# Designing a minibinder against PTS sugar transporter subunit IIB

The target is PTS sugar transporter subunit IIB, from Lactobacillales.

Target sequence: MIKIRLICAMGMSTSMVVQKMREAADQLGLKADIAAQSETAFEEQGETVDLLLLGPQIGHLLAPLQERYRDAGFPIAVIDLMDYGMLNGEKILKDGLALIEEAK

Starting binder: GREEVEARKRAFRRALRELGLSPREARRFLREEKEFIEEVEDFLDEEERRALREQHEIRKEVVEEVEREQ

Here is the predicted structure of the unmutated complex.
């Protein structure tokens, strides 16, 4: 089961992105646990993930989070502006899967 | 074209149903989308801005239609 978490600034838009990513995972036959969380909730859980995605509006958090989790072994990336704006969950998921593969 | 617009409308209607969004939540999504477009427009070229604005107008029309059906 691939575990993906999103940290984003806007709740309804994030819900739509997550749903579109879940639909894409289902179409690929991929078992994935995709959900959104606040930064605080993500830190408090302390759970490892396969990928952490940031909404484009909080891209400035990329460097601090990469430093905080430098030893954790999972990639962190910012979602593309157009992919987020268009709710292109399929592309967001496929790009994410490529990052997971590259990190192996 | 007109067929492309109708396909986009059907896809968005499906998304609203799958998430079970209330009319208030659907309007909140529209406000979030508008705010997002305004925040990022300076980083986009003209075609990208047009695409986001066109999609926003289509989605706004869908929400209005759904509200009338209730």
């Amino acid at each position: 089961m691939i575990k993906i978490r999103l940290i984003c600034a806007m709740g309804m838009s994030t819900s739509m992105v997550v749903q579109k990513m879940r639909e894409a995972a289902d179409q690929l036959g991929l078992k994935a646990d995709i959900a959104a969380q606040s930064e605080t909730a993500f830190e408090e859980q302390g759970e490892t993930v396969d990928l952490l995605l940031l909404g484009p509006q909080i891209g400035h958090l990329l460097a601090p989070l990469q430093e905080r989790y430098r030893d954790a072994g999972f990639p962190i990336a910012v979602i593309d502006l157009m992919d987020y704006g268009m709710l292109n969950g399929e592309k967001i998921l496929k790009d994410g899967l490529a990052l997971i593969e590259e990190a192996k | 074209g007109r067929e492309e617009v109708e396909a986009r409308k059907r896809a968005f209607r499906r998304a609203l149903r799958e998430l079970g969004l209330s009319p208030r939540e659907a309007r909140r999504f529209l406000r979030e989308e508008k705010e997002f477009i305004e925040e990022v427009e300076d980083f986009l070229d003209e075609e990208e801005r047009r695409a986001l604005r066109e999609q926003h107008e289509i989605r706004k029309e869908v929400v209005e239609e759904v509200e009338r059906e209730q």

Every structure and binding outcome here is a computed prediction, not a measurement.

1. How does the binder's E18->L variant compare with the starting design, our first baseline, in affinity for the target? It is predicted to match it closely. In helix 1, the glutamate only grazes the target's Q19 and E23, while leucine rests against that Q19. The edit improves a contact and removes a negative charge near another, yet brings no clear gain, so the baseline stays.

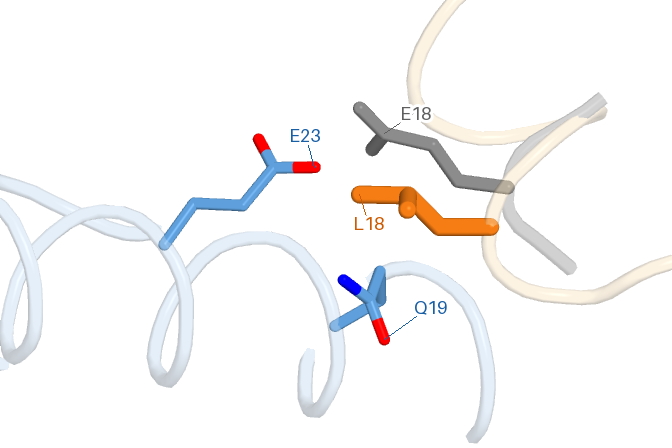
E18->L beside the target's Q19 and E23, with the old side chain in gray, the new one in orange and target residues in blue. Throughout, dashed lines are the polar contacts of just the one model drawn; only those that persist from model to model count as bonds in the text.

2. With F12->M in helix 1 and E32->D in helix 2, does the binder become less sticky toward the target? Yes, far less sticky, by prediction. Methionine keeps the phenylalanine's contact with target M16. Binder E32, however, hydrogen-bonds to the backbone of target M12 and S13 and to the S13 side chain, whereas aspartate merely lies against target M10. The binder's E25 and R28 also lose contact with target M12. Aspartate, one carbon shorter, probably cannot reach the bonding partners, although the methionine may share the blame. Neither edit is kept.

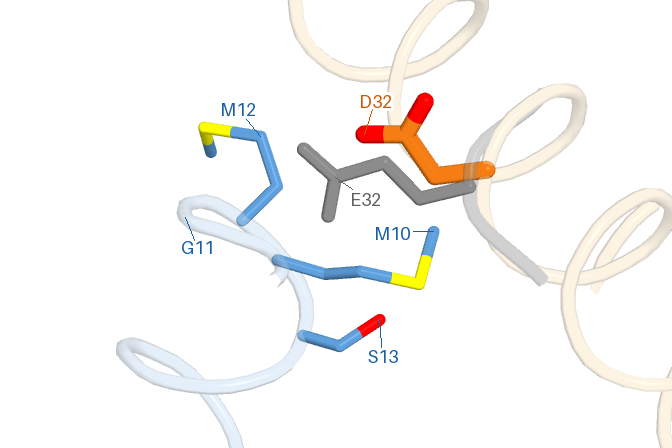
E32->D with the target's M10, G11, M12 and S13.

3. What would you expect if E39->D, L44->M and R59->M were applied to the binder? Expect much weaker binding. In the baseline, E39 in helix 2 brushes target Q57, L44 in the following loop meets target M82, and R59 in helix 3 leans on target L87. The variant cannot be placed reliably on the target, so there are no new contacts to show which edit does the harm. All three are dropped.

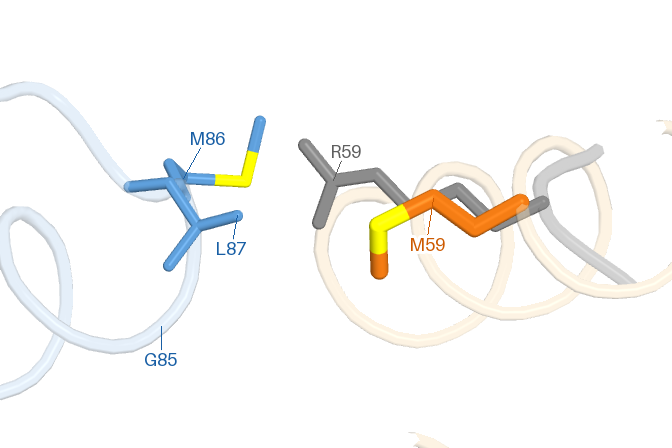
R59->M, with the variant laid onto the earlier design's pose, beside the target's G85, M86 and L87.

4. If we make A15->T, do we lose affinity? No, we are predicted to gain it. Both residues touch target M16 from helix 1, and elsewhere the binder's L44 picks up a contact with target L81. Threonine is larger than alanine and may fill the space beside the methionine more fully. T15 joins the baseline.

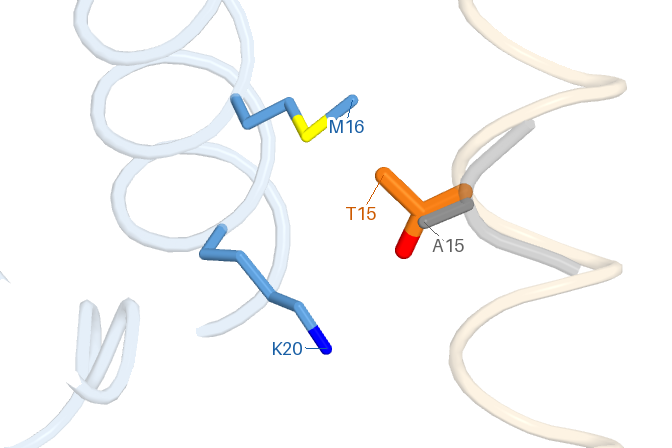
A15->T near the target's M16 and K20.

5. How does a variant with F29->D, E32->L and F36->E, all in helix 2, fare against the target? It fares far worse in the prediction, with no dependable bound arrangement. In the baseline, F29 covers the target's M12, S13, M16 and L87, and F36 covers its P56, Q57, L81, Y84 and G85. The edits put charges against these largely nonpolar surfaces and remove the hydrogen-bonding group of binder E32. Any of these changes could be costly, and none is kept.

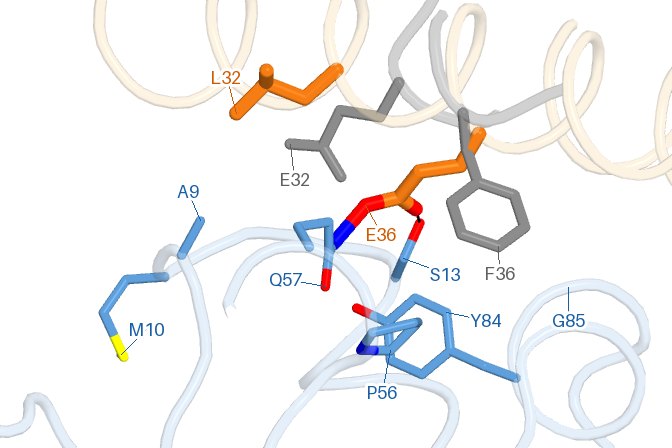
F36->E and E32->L with the target's A9, M10, S13, P56, Q57, Y84 and G85.

6. How does F36->N alone compare with the baseline in affinity? Its predicted affinity falls far short. With asparagine replacing the ring that spans the target's P56, Q57, L81, Y84 and G85, the binder finds no convincing position. This trial isolates position 36 and suggests that a small polar amide cannot replace a broad hydrophobic face there. The binder keeps F36.

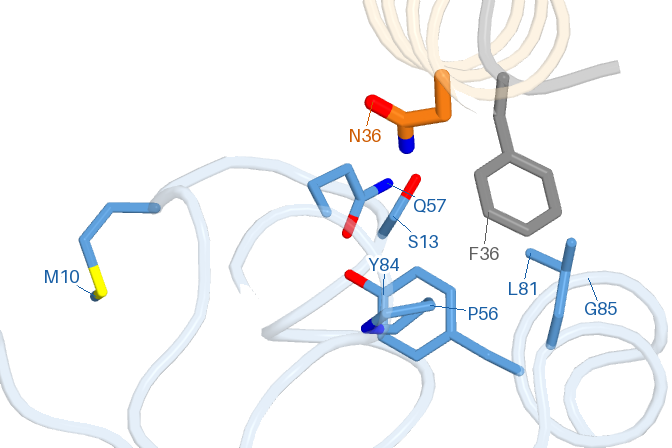
F36->N among the target's M10, S13, P56, Q57, L81, Y84 and G85.

7. With L16->A in helix 1 and E48->A in helix 3, does the binder become less sticky? Yes, it is modelled as much less sticky. Position 16 loses a faint contact with target M16, while position 48 still touches target M82. Elsewhere, binder L21 gains target M16 and binder L44 loses target L81. These small shifts do not explain so large a drop. Removing the leucine might loosen the binder's own core, but the trial does not separate the edits. Both are discarded.

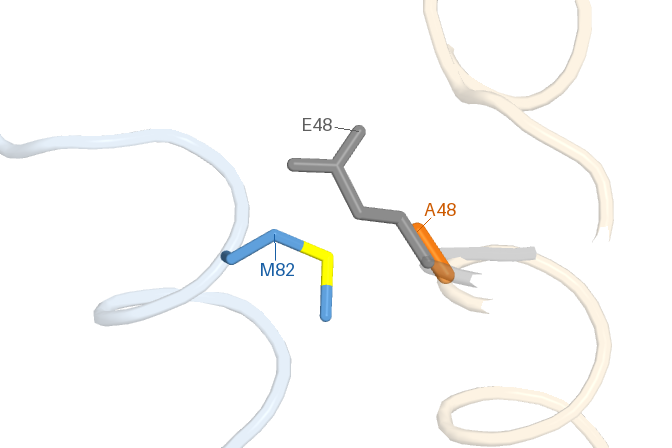
E48->A beside the target's M82.

8. What would you expect from Q55->M? Expect stronger binding, probably. In the baseline, this helix 3 glutamine lies against target M86, and methionine keeps the same partner. A flexible nonpolar side chain plausibly suits a neighboring methionine better than a polar amide does. M55 is carried forward.

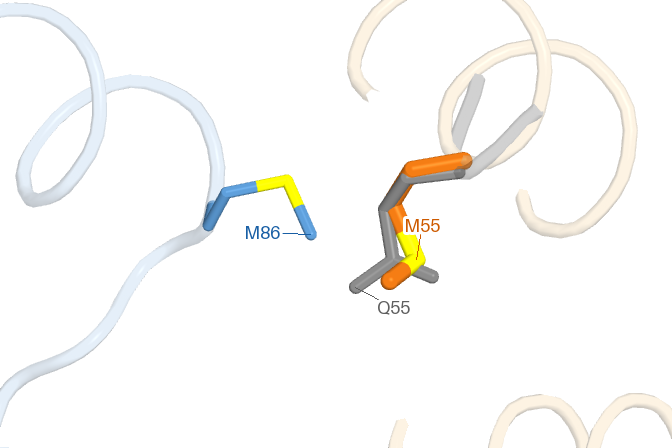
Q55->M beside the target's M86.

9. If we make T15->L and L21->F, do we lose affinity? No, computed affinity rises. Threonine at binder position 15 reaches only target M16, whereas leucine extends to the target's Q19 and K20 as well. In the loop after helix 1, L21 skims the target's M12 and M16, and phenylalanine settles against both. Each larger side chain appears to bury more of this methionine-rich helix, though neither can be credited alone. Both enter the baseline.

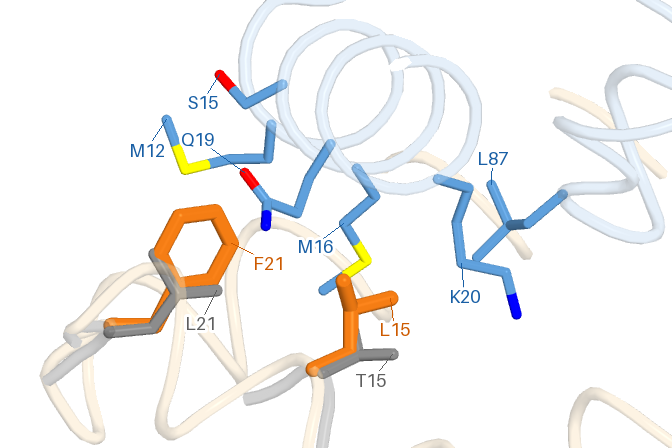
T15->L and L21->F with the target's M12, S15, M16, Q19, K20 and L87.

10. How does the F43->L variant fare compared with the baseline? It is predicted to fare about equally. The helix 2 phenylalanine hardly reaches target L81, and leucine makes firmer contact with it. Either hydrophobic residue seems adequate here, and the binder retains F43.

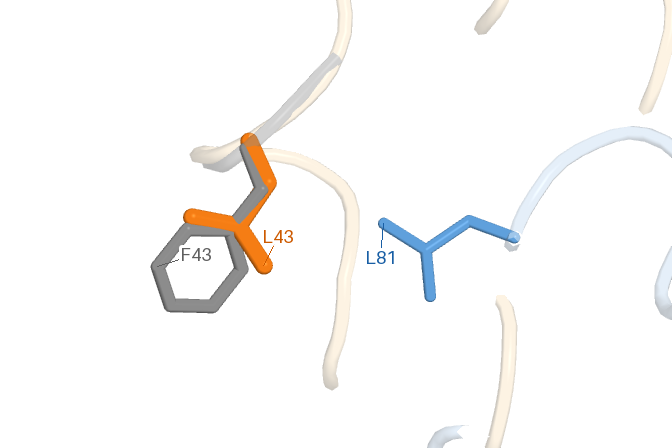
F43->L beside the target's L81.

11. How does a variant carrying L19->Q, E32->L and E48->K compare in affinity? It falls far below the baseline in the prediction, and its placement on the target is uncertain. Binder L19, in helix 1, normally contacts target M16 and Q19, and binder E48 contacts target M82. Binder E32 hydrogen-bonds to the backbone of target G11, M12 and S13 and to the S13 side chain, which a leucine side chain cannot do. Losing those bonds is a likely cause, consistent with trials 2 and 5, but in each case other edits come along. The baseline is unchanged.

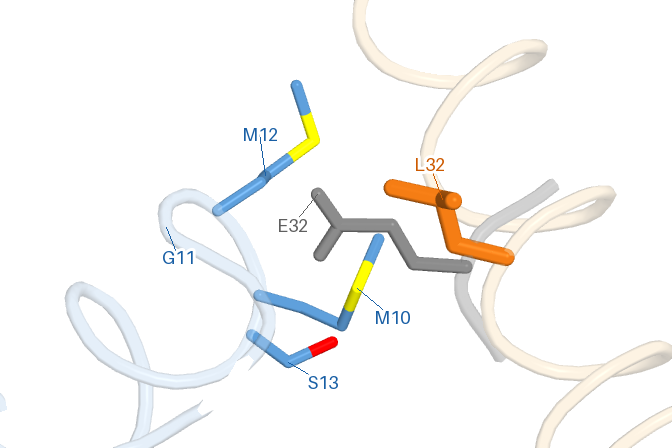
E32->L with the target's M10, G11, M12 and S13.

12. Does R27->F make the binder less sticky toward the target? No, it is predicted to be about as sticky. Neither residue at this helix 2 position holds a lasting contact with the target, so the ring has nothing there to cover. Binder F29 loses target L87, and binder E32 loses its bond to the target's G11 backbone, apparently at little cost. The edit is not adopted.

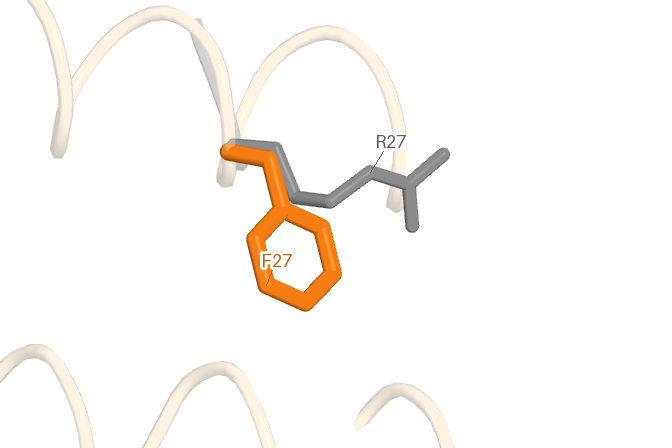
R27->F, with no target residue close enough to be drawn.

13. What would you expect if D45->T were applied? Expect roughly unchanged binding. In the loop between helices 2 and 3, neither aspartate nor threonine steadily engages the target. The bond from binder E32 to target G11 again disappears without a clear penalty, which suggests that this particular bond is dispensable. The baseline stands.

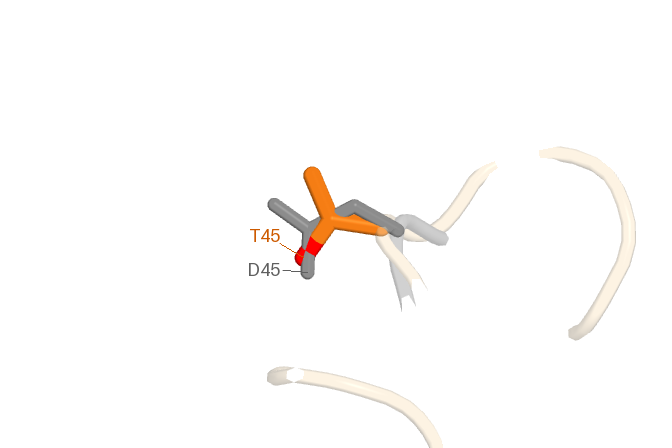
D45->T, with no target residue near enough to appear.

14. If we make L44->Y and E48->D, do we lose affinity? Yes, predicted affinity falls sharply. The loop leucine touches both L81 and M82 of the target, while tyrosine retains only L81. Aspartate at binder position 48 still meets target M82. Elsewhere, binder V40 loses target L81, and binder E32 loses its bonds to the target's G11 backbone and S13 side chain. The bulky tyrosine may push helix 2 out of position, though a contribution from the aspartate cannot be excluded. Both edits are dropped.

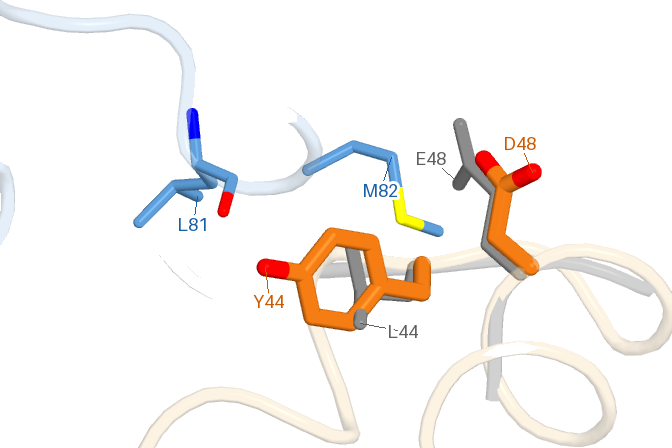
L44->Y and E48->D beside the target's L81 and M82.

15. How does the E48->Q variant fare against the target? It fares about as well as the baseline in the model. Glutamine has nearly the same shape as glutamate and preserves the contact with target M82, so the negative charge seems unnecessary. This hints that lost charge at position 48 does not account for trial 7. The binder keeps E48.

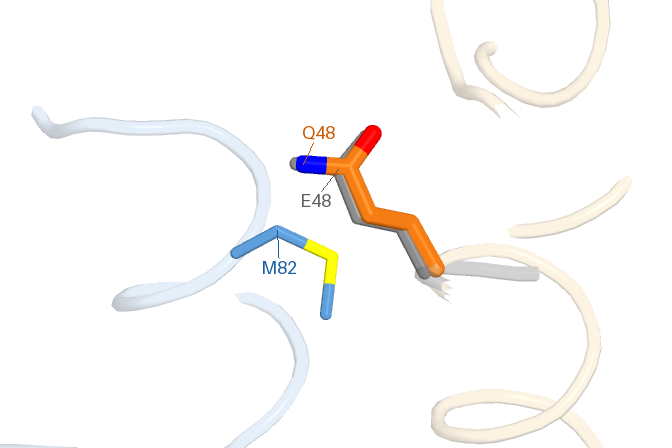
E48->Q beside the target's M82.

16. How does the combination of E6->R, E33->D and D45->T compare in affinity? It is predicted to outperform the baseline. Position 6 in helix 1 and loop position 45 have no persistent target contact before or after, and position 33 in helix 2 only grazes target G85 either way. The contacts do not explain the gain. The binder becomes less negative, which might matter, but D45->T alone makes little difference in trial 13 and the other edits are not isolated. All three are carried forward.

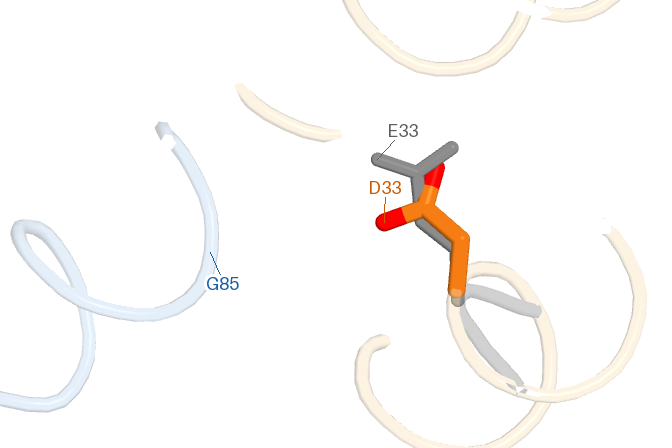
E33->D near the target's G85.

17. With A51->K, does the binder become less sticky? No, it is computed to be about equally sticky. The helix 3 alanine sits at the fringe of the target's M82 and M86, and lysine lies against that M82, presumably through its long hydrocarbon stem. The closer contact brings no clear benefit, so the baseline keeps A51.

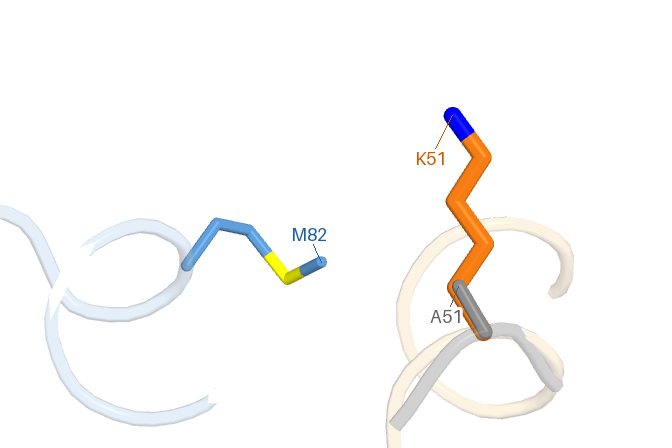
A51->K beside the target's M82.

18. What would you expect from L52->E? Expect far weaker binding. This helix 3 leucine nestles among the target's M82, G85 and M86, and with glutamate no trustworthy complex emerges. The likely reason is the cost of burying a charge against a nonpolar patch with no positive partner. The binder keeps L52.

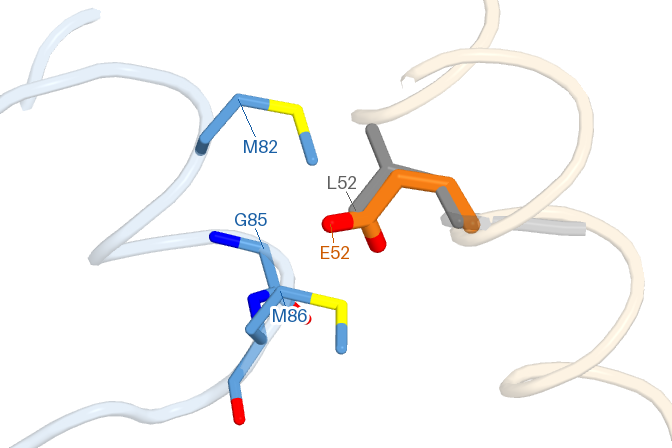
L52->E, with the variant laid onto the earlier design's pose, beside the target's M82, G85 and M86.

The best design overall comes from trial 16 and is predicted to bind far better than the start. Its net edits are E6->R, A15->L (by way of threonine), L21->F, E33->D, D45->T and Q55->M.

Final binder: GREEVRARKRAFRRLLRELGFSPREARRFLREDKEFIEEVEDFLTEEERRALREMHEIRKEVVEEVEREQ

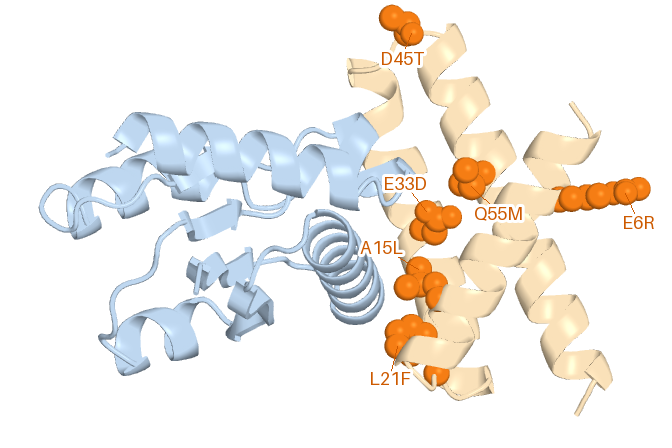
The final complex, with the target in pale blue, the binder in pale orange and side chains that differ from the start as orange spheres.

The predictions favor a binder that covers two methionine-rich target patches and places a polar anchor between them. Around the target's M12 and M16, they favor large hydrophobic side chains, supplied here by the binder's F12, L15, L19, F21 and F29. Along the target's stretch from L81 to M86, they favor the binder's aromatic F36, which also reaches target P56 and Q57, together with its nonpolar V40, L44, L52 and M55.

The anchor appears to be binder E32, long enough to hydrogen-bond to the backbone at the start of the target's M12 helix and to the target's S13 side chain. Every variant that replaces it is predicted to bind far worse, although each carries other edits too. At the edges of the final model, binder R14 forms a salt bridge with target E23, and binder R59 bonds to the backbone of target G85 and M86, but no trial isolates either.

The predictions argue against a small polar residue at binder position 36 or a negative charge at 52 and, less certainly, against shortening E32, making it nonpolar or placing a bulky ring at 44. Closer contacts at binder positions 18, 43 and 51 bring little. What the predictions favor is fuller nonpolar coverage of the target's M12, M16 and M86, with the glutamate anchor left in place.